# Side-chain replacements in a minibinder for FlgN

The target was the FlgN protein of Corynebacterium.

Target sequence: MHIDTEKSLRTLQQLRDQLETFAADLRGSEPIVTSDMLGEGFADQARIIARQLNSIHQENLRRSLTLINATRKAEAQIHELVRQEAVNVHTLGAIDAEGATR

Starting binder sequence: MKRTEAEEIASELFSKLLELTAEEVIEQGGKVVKELTGDIEEAKELLRKKIKELFKKLPPGLNPSSAPEAYKKIHQIFIEVFREAREKKEQ

Predicted starting complex, target first:
């Protein structure tokens, strides 16, 4: 149980680092569609494509941030469990010592 | 090369994000490419074929370097399919 908690924290930290690196690179990957990419006479279509690709891009940035925030929340929950477990062990130790001295 | 458990989980999440991106590109791109094909299902199939070819070429483990590359290529497929449909129609 104790080993699983420490391993879980390391795994979550490493996962968050992977996701943060990915999200940073994703921000640099914004699609750029210029009016000349589709040829003469298709500037309106290029604008529509640019808007749609940007909307998809913003949704994926949001998904990435949501995943990063989920790892942070999981880490905080595990930290609270570790803190509570330490308190519980300390309380039980005090009870045992009191009982032994009677 | 061995991967940590975190790298394996991240690879699965990157793969899911790429799948969602591909689904969105097919759906939204189909509406635009339809203007050239005249049939939305034909337009979507053109996009699906290119995306399927891209996914076949992906390495069997995505990381923070390879996943953004694949992501960019999915967006480029939208533009590529539009250009190809235009050229075919215009001859």
């Amino acid at each position: 149980m104790h080993i699983d908690t420490e391993k879980s924290l390391r795994t979550l930290q490493q996962l968050r680092d992977q996701l943060e690196t990915f999200a940073a690179d994703l921000r640099g990957s914004e699609p750029i569609v210029t009016s000349d990419m589709l040829g003469e006479g298709f500037a309106d279509q290029a604008r529509i494509i640019a808007r749609q690709l940007n909307s998809i891009h913003q949704e994926n940035l949001r998904r990435s941030l949501t995943l990063i925030n989920a790892t942070r929340k999981a880490e905080a929950q595990i930290h609270e469990l570790v803190r509570q477990e330490a308190v519980n062990v300390h309380t039980l130790g005090a009870i045992d010592a009191e009982g032994a001295t009677r | 090369m061995k991967r940590t458990e975190a790298e394996e989980i991240a690879s699965e999440l990157f793969s899911k994000l790429l799948e969602l991106t591909a689904e969105e590109v097919i759906e939204q791109g189909g509406k635009v490419v339809k203007e050239l094909t005249g049939d939305i299902e034909e337009a979507k199939e053109l996009l699906r074929k290119k995306i399927k070819e891209l996914f076949k070429k992906l390495p069997p483990g995505l990381n923070p370097s390879s996943a953004p590359e694949a992501y960019k290529k999915i967006h480029q497929i939208f533009i590529e399919v539009f250009r190809e449909a235009r050229e075919k129609k215009e001859q």

All structures and binding outcomes described here were predicted by a computational model, and none was measured.

## The central region and the helix 1 edge

The first design carried P68V, in helix 3 of the binder, and by the model it was far more likely to bind than the starting sequence. Pro68 had rested against target Phe22 and Asp25, and Val68 touched the same residues. Elsewhere, binder Leu17 lost contact with target Asn60, and binder Tyr71 with target Ser29, so the contacts did not explain the gain. A plausible cause lay in the backbone: proline lacks the amide hydrogen used in helical hydrogen bonding, and replacing it may have let the helix settle more favorably. This design became the current lead.

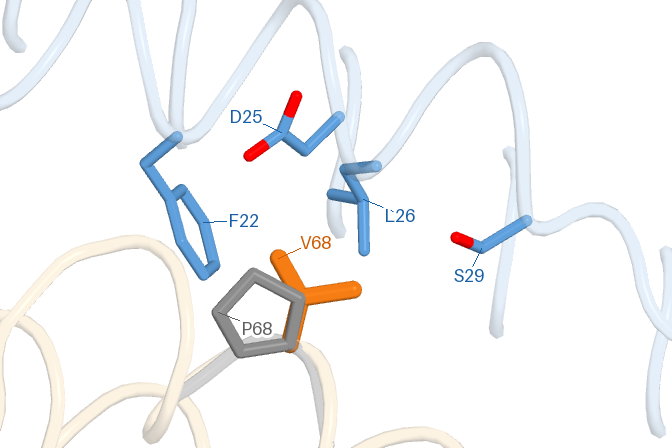
The P68V replacement beside target Phe22, Asp25, Leu26 and Ser29, with the old side chain in gray, the new one in orange and target residues in blue. Here and below, any dashes link polar atoms that lie close in one sampled model; the text goes by what most predictions agree on, which may be fewer bonds.

The replacement E35G, in helix 1, left the design about level with the current lead by the score. Glu35 had formed a hydrogen bond to target Gln45, whereas glycine made no lasting contact. The bond apparently contributed little, as is common when water can satisfy the same polar groups. Glu35 was retained.

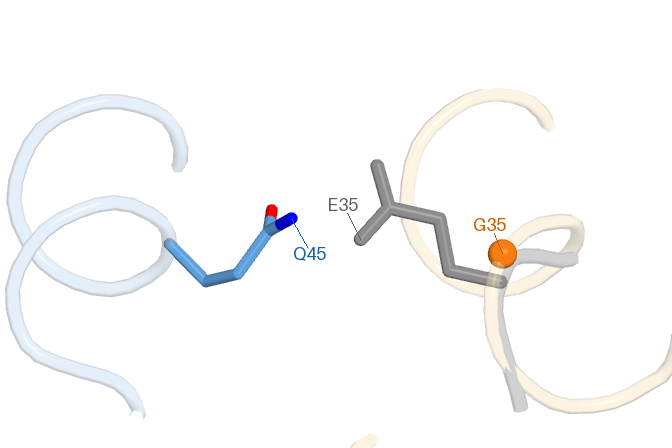
The E35G replacement beside target Gln45.

With E24N, also in helix 1, the binder was about as likely to bind as the current lead, by the model. The shorter, neutral asparagine lay against target Ile56, as the glutamate had. Binder Val32 gained a contact with target Gln45, while binder Leu20, Phe78 and Phe82 lost theirs with target Arg63, Leu53 and Gln45, respectively. A negative charge at position 24 seemed dispensable, but the replacement was not kept.

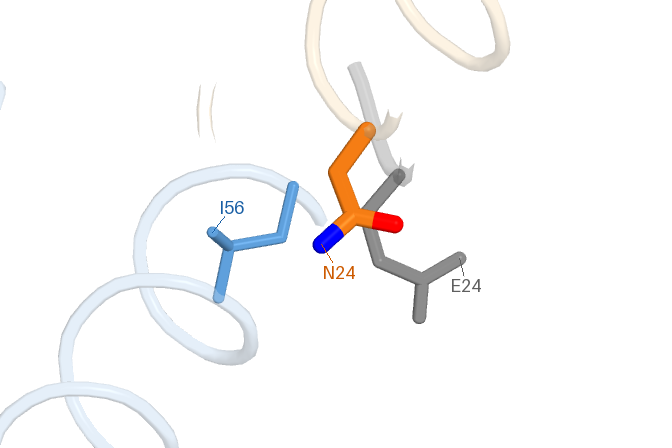
The E24N replacement next to target Ile56.

Shortening a helix 1 side chain through L20V made no appreciable difference to the score. Leu20 had leaned on target Arg63, whose long side chain offers some nonpolar surface, and valine scarcely reached it. Binder Phe14 also parted from target Gln18. Neither contact appeared essential, and the current lead stood.

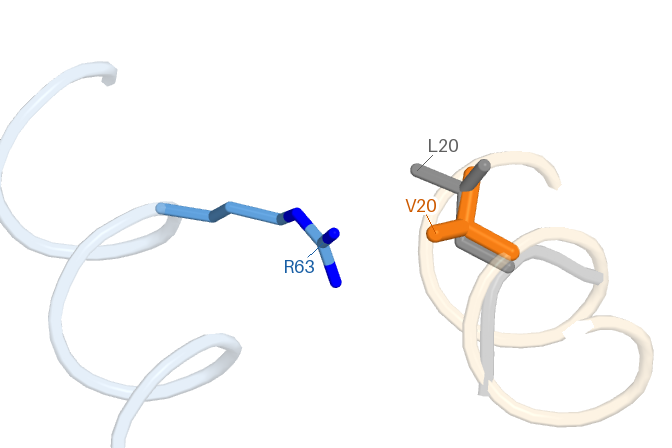
The L20V replacement near target Arg63.

## The outer ends of the interface

The design E35Q/R83N, which altered helices 1 and 3 together, was neither superior nor inferior by the score. Gln35 preserved the hydrogen bond to target Gln45, and Asn83 bonded to the backbone of target Met37, as arginine had. Binder Phe78 additionally reached target Gln52. Neutral amides can both donate and accept hydrogen bonds, which probably let them stand in for the charged residues. Neither replacement was carried forward.

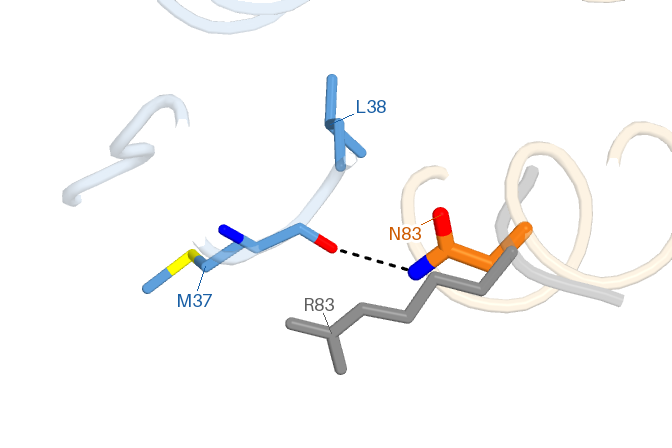
The R83N replacement with target Met37 and Leu38.

Near the beginning of helix 1, I9V left the modelled likelihood of binding essentially unchanged. Isoleucine and valine are both nonpolar and branched at the beta carbon, and each made contact with target Leu15. The extra carbon of isoleucine seemed to matter little, and the current lead kept Ile9.

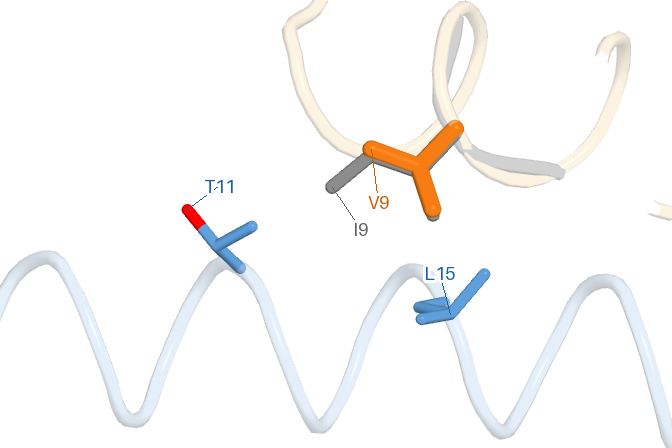
The I9V replacement with target Thr11 and Leu15.

Toward the end of helix 3, F82V gave a design on a par with the current lead by the score. The ring of Phe82 had sat among target Leu38, Phe42, Gln45 and Ile49, of which valine reached only Leu38 and Ile49. Nearby, binder Ile79 picked up target Met37 and binder Arg86 settled against target Leu38, although binder Arg83 lost its hydrogen bond to the Met37 backbone. A smaller hydrophobic group seemed sufficient, perhaps helped by these adjustments. Phe82 stayed.

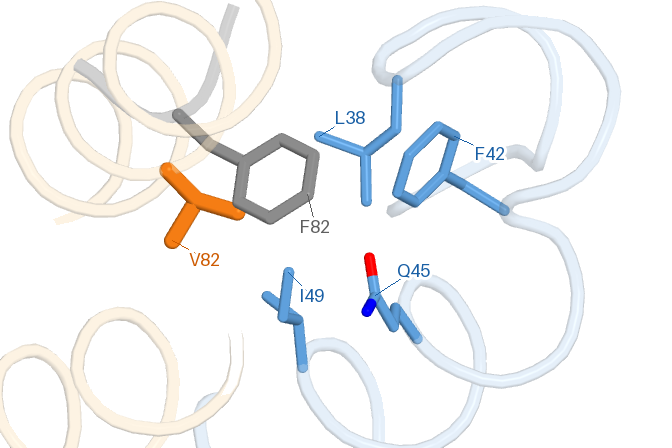
The F82V replacement among target Leu38, Phe42, Gln45 and Ile49.

The helix 1 combination I9V/F14H was, by the model, about as likely to bind as the current lead. Val9 again met target Leu15. Phe14 had touched target Gln18 and Phe22, and the more polar histidine ring kept Phe22 while exchanging Gln18 for Leu19. Binder Leu17 traded target Arg63 for Asn60, binder Phe78 gained target Gln52, and binder Ala6 lost target Thr11. Either ring apparently served as a neighbor for Phe22, and the pair was set aside.

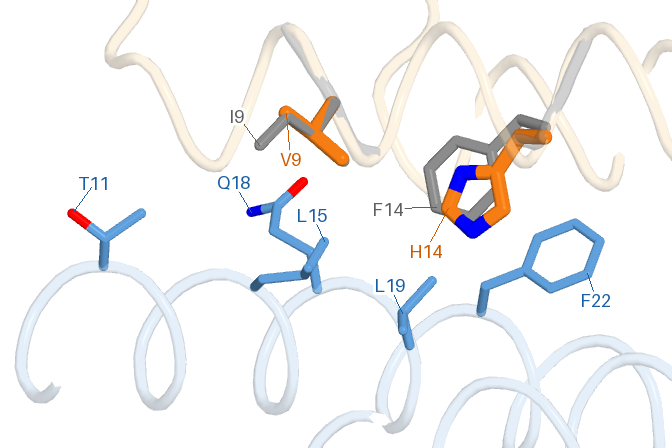
The I9V/F14H replacements with target Thr11, Leu15, Gln18, Leu19 and Phe22.

## The surfaces around target Gln52 and Phe22

The helix 3 combination F78Y/R83L was superior to the current lead by the score. Tyr78 kept the contacts of phenylalanine with target Ile49 and Leu53, and it also lay against target Gln52 and formed a hydrogen bond to it. Leu83 gave up the bond from arginine to the backbone of target Met37 and rested on target Leu38, which binder Ile79 now touched as well.

Tyrosine adds a hydroxyl group while preserving the ring, and leucine suits a nonpolar neighbor such as Leu38. Either feature could have helped, but because they arrived together, neither could be given the credit. The design, now P68V/F78Y/R83L, became the current lead.

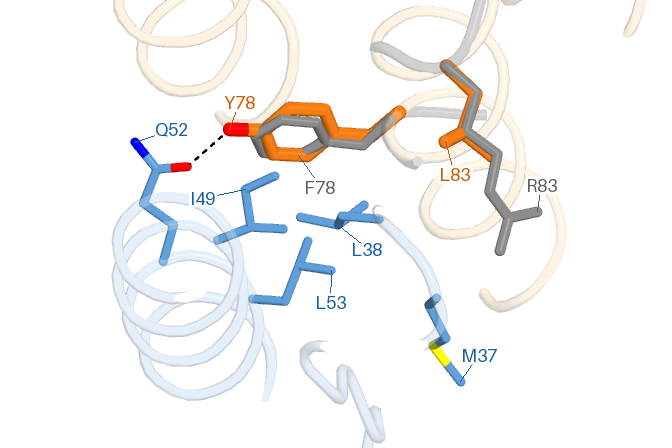
The F78Y/R83L replacements with target Met37, Leu38, Ile49, Gln52 and Leu53.

Against this new current lead, Q28T in helix 1 produced no real change in the score. Both glutamine and threonine touched target Gln52 and formed a hydrogen bond to it through the binder's backbone. Such a bond does not require a particular side chain, which may explain the tolerance. Gln28 was retained.

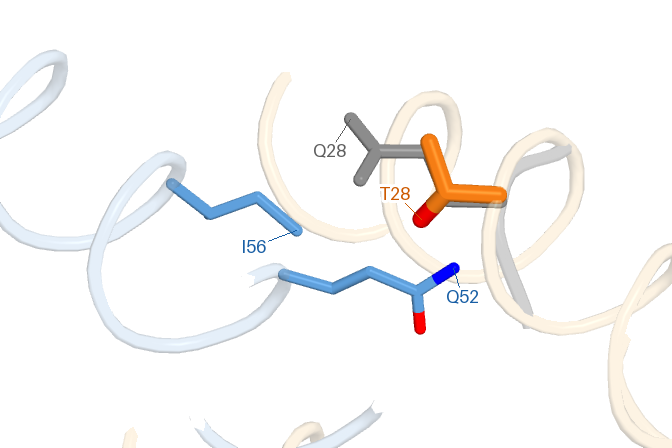
The Q28T replacement beside target Gln52 and Ile56.

By the model, L17I/Y78L made binding neither more nor less likely. In helix 1, Ile17 kept the contact with target Phe22 but lost that with Arg63. In helix 3, Leu78 still covered target Ile49 and Leu53 but no longer touched or bonded to Gln52. Binder Val32 gained target Gln45 and Ile48, and binder Leu36 gained target Phe42, while binder Ile79 drew away from target Val33 and Leu38. The tyrosine hydrogen bond thus seemed dispensable, although the new contacts may have offset its loss. The current lead was unchanged.

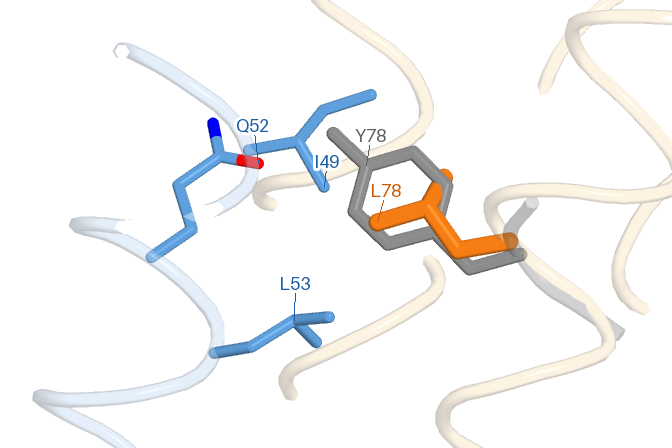
The Y78L replacement with target Ile49, Gln52 and Leu53.

On its own, L17I also roughly matched the current lead by the score. Once more, isoleucine stayed on target Phe22 and lacked the contact that leucine made with target Arg63. This suggested that the preceding design had not concealed a large effect at position 17 behind an opposite one at position 78. Leu17 remained.

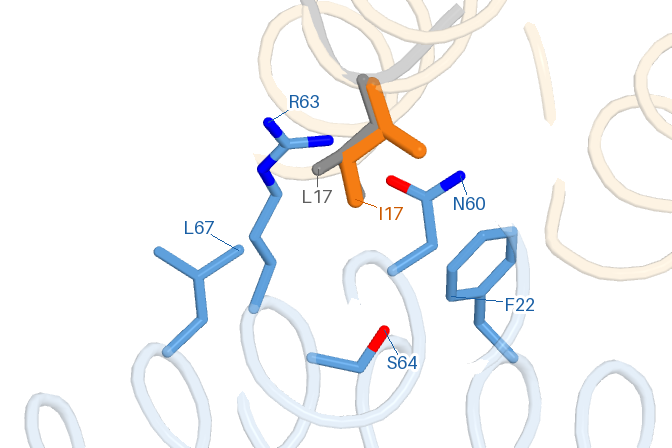
The L17I replacement with target Phe22, Asn60, Arg63, Ser64 and Leu67.

## Along the target from Thr11 to Phe42

A design with E5V, near the binder's amino terminus, was about equally likely to bind, by the model. Glutamate and valine both lay against target Thr11. Exchanging a charged side chain for a nonpolar one brought no new partner, so this end of helix 1 probably offered little further surface to bury. The replacement was not adopted.

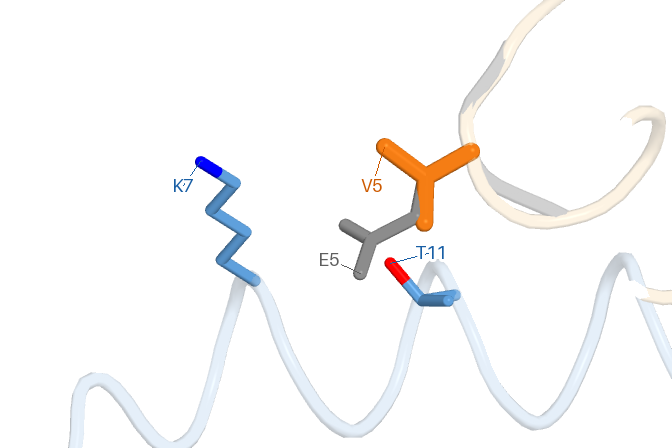
The E5V replacement near target Lys7 and Thr11.

In helix 3, V68Y proved comparable to the current lead by the score. Tyrosine kept the contacts of valine with target Phe22 and Asp25, extended to Leu26 and formed a hydrogen bond to Ser29, while binder Lys72 lost its contact with that serine. The similar showing of such different side chains supported the inference that the earlier gain had come from removing proline. Val68 was kept.

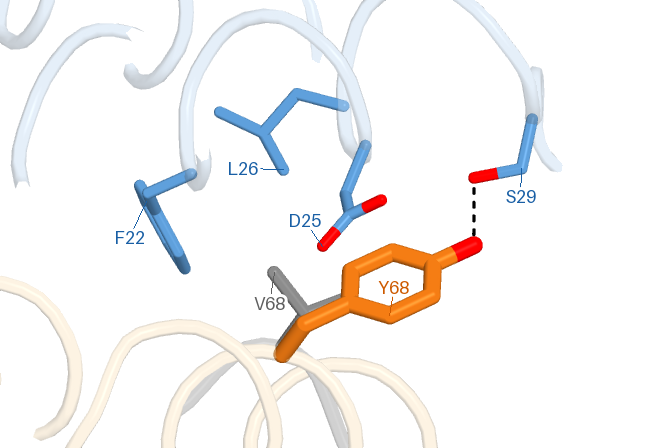
The V68Y replacement beside target Phe22, Asp25, Leu26 and Ser29.

Trimming a leucine in each of helices 1 and 3, as L13V/L83V, scarcely altered the modelled likelihood of binding. Leu13 had rested on target Leu67, whereas Val13 only grazed Leu19 and Leu67. Val83 maintained the contact with target Leu38, though binder Ile79 lost its own. Smaller nonpolar residues seemed adequate at both sites, but neither was carried forward.

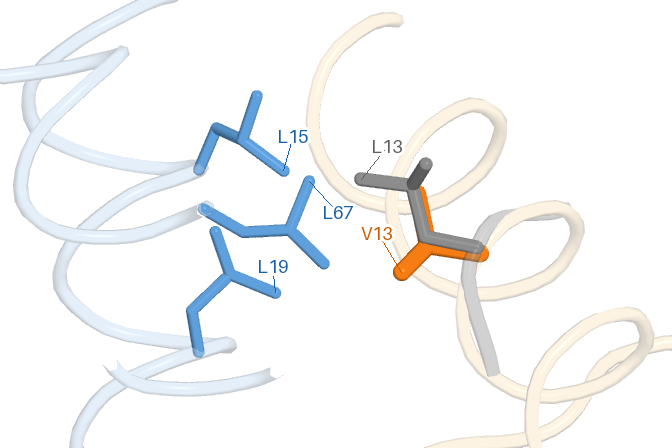
The L13V replacement with target Leu15, Leu19 and Leu67.

The helix 1 design V32N/E35L came out about even with the current lead by the score. Val32 had been in contact with target Ile49, while the polar Asn32 merely brushed Gln45, Ile48 and Ile49. Glu35 hardly reached target Gln45 in the current lead, and leucine did much the same. This stretch of the binder appeared to contribute little, and both original residues stayed.

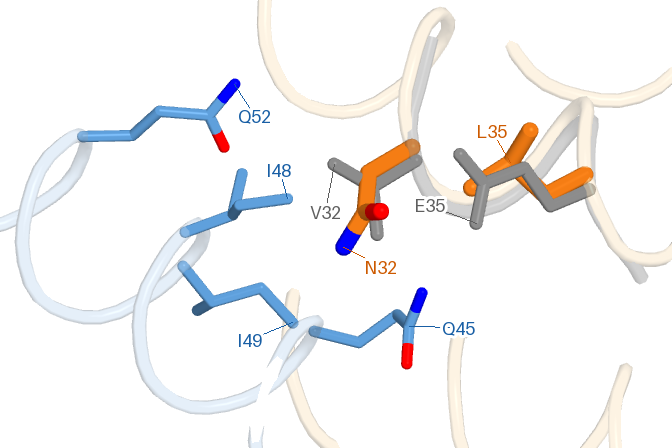
The V32N/E35L replacements near target Gln45, Ile48, Ile49 and Gln52.

With F82N, in helix 3, the binder was far less likely to bind than the current lead, by the model. Phe82 had nestled among target Leu38, Phe42, Gln45 and Ile49, but asparagine found no stable partner, and the binder shifted on the target. Binder Gln28 lost its backbone hydrogen bond to target Gln52, and binder Phe14 and His75 separated from target Gln18 and Pro31, respectively. Binder Leu36 gained a contact with target Phe42.

Because valine had been tolerated here in an earlier lead, reduced size alone was an unlikely cause. More probably, the polar amide was poorly suited to this largely hydrophobic patch, where it would have to shed water with little hydrogen bonding in return. The replacement was rejected.

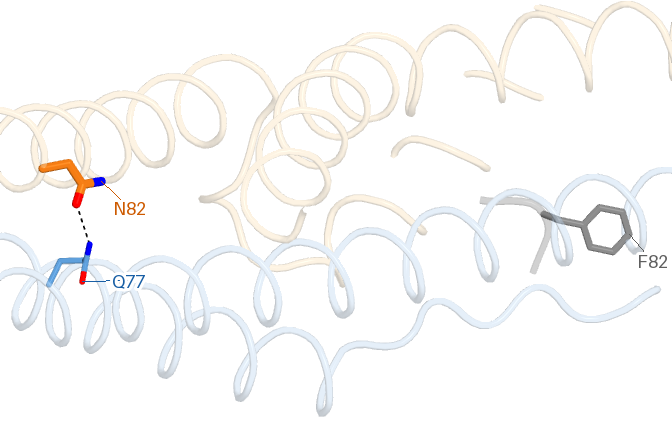
The F82N replacement, with the old binder superimposed on the new pose and target Gln77 drawn.

## The interface as a whole

The best design overall carried P68V/F78Y/R83L. It was far superior to the starting binder by the score, and its interface was predicted with confidence.

Final binder sequence: MKRTEAEEIASELFSKLLELTAEEVIEQGGKVVKELTGDIEEAKELLRKKIKELFKKLPPGLNPSSAVEAYKKIHQIYIEVFLEAREKKEQ

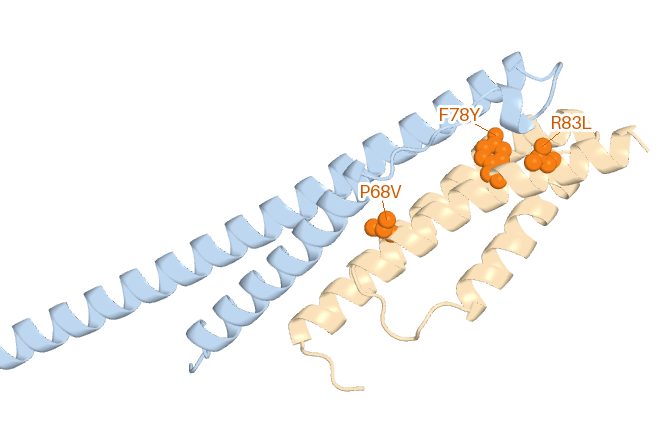
The final complex, with the target in pale blue, the binder in pale orange and the side chains changed by P68V/F78Y/R83L as orange spheres.

The predictions placed the decisive binder positions on helix 3. At position 68, facing target Phe22 and Asp25, they favored valine over proline, and tyrosine served about as well. At position 82 they favored a hydrophobic side chain, phenylalanine or valine, against target Leu38 and Ile49. They also favored Tyr78 and Leu83 as a pair. Designs containing Leu78 or Val83 held level, suggesting that nonpolar cover for target Ile49, Leu53 and Leu38 mattered more than the exact residues.

Helix 1 tolerated every replacement tried, including the loss of a hydrogen bond, but none improved the prediction. Binder Thr21, Tyr71 and Arg86 formed hydrogen bonds to target Asn60, His57 and the Leu38 backbone, respectively, but were never varied, so their importance remained untested. Overall, the predictions favored keeping the contacts of helix 3 with the target's hydrophobic patch, and avoiding proline at position 68 and a small polar residue such as asparagine at position 82.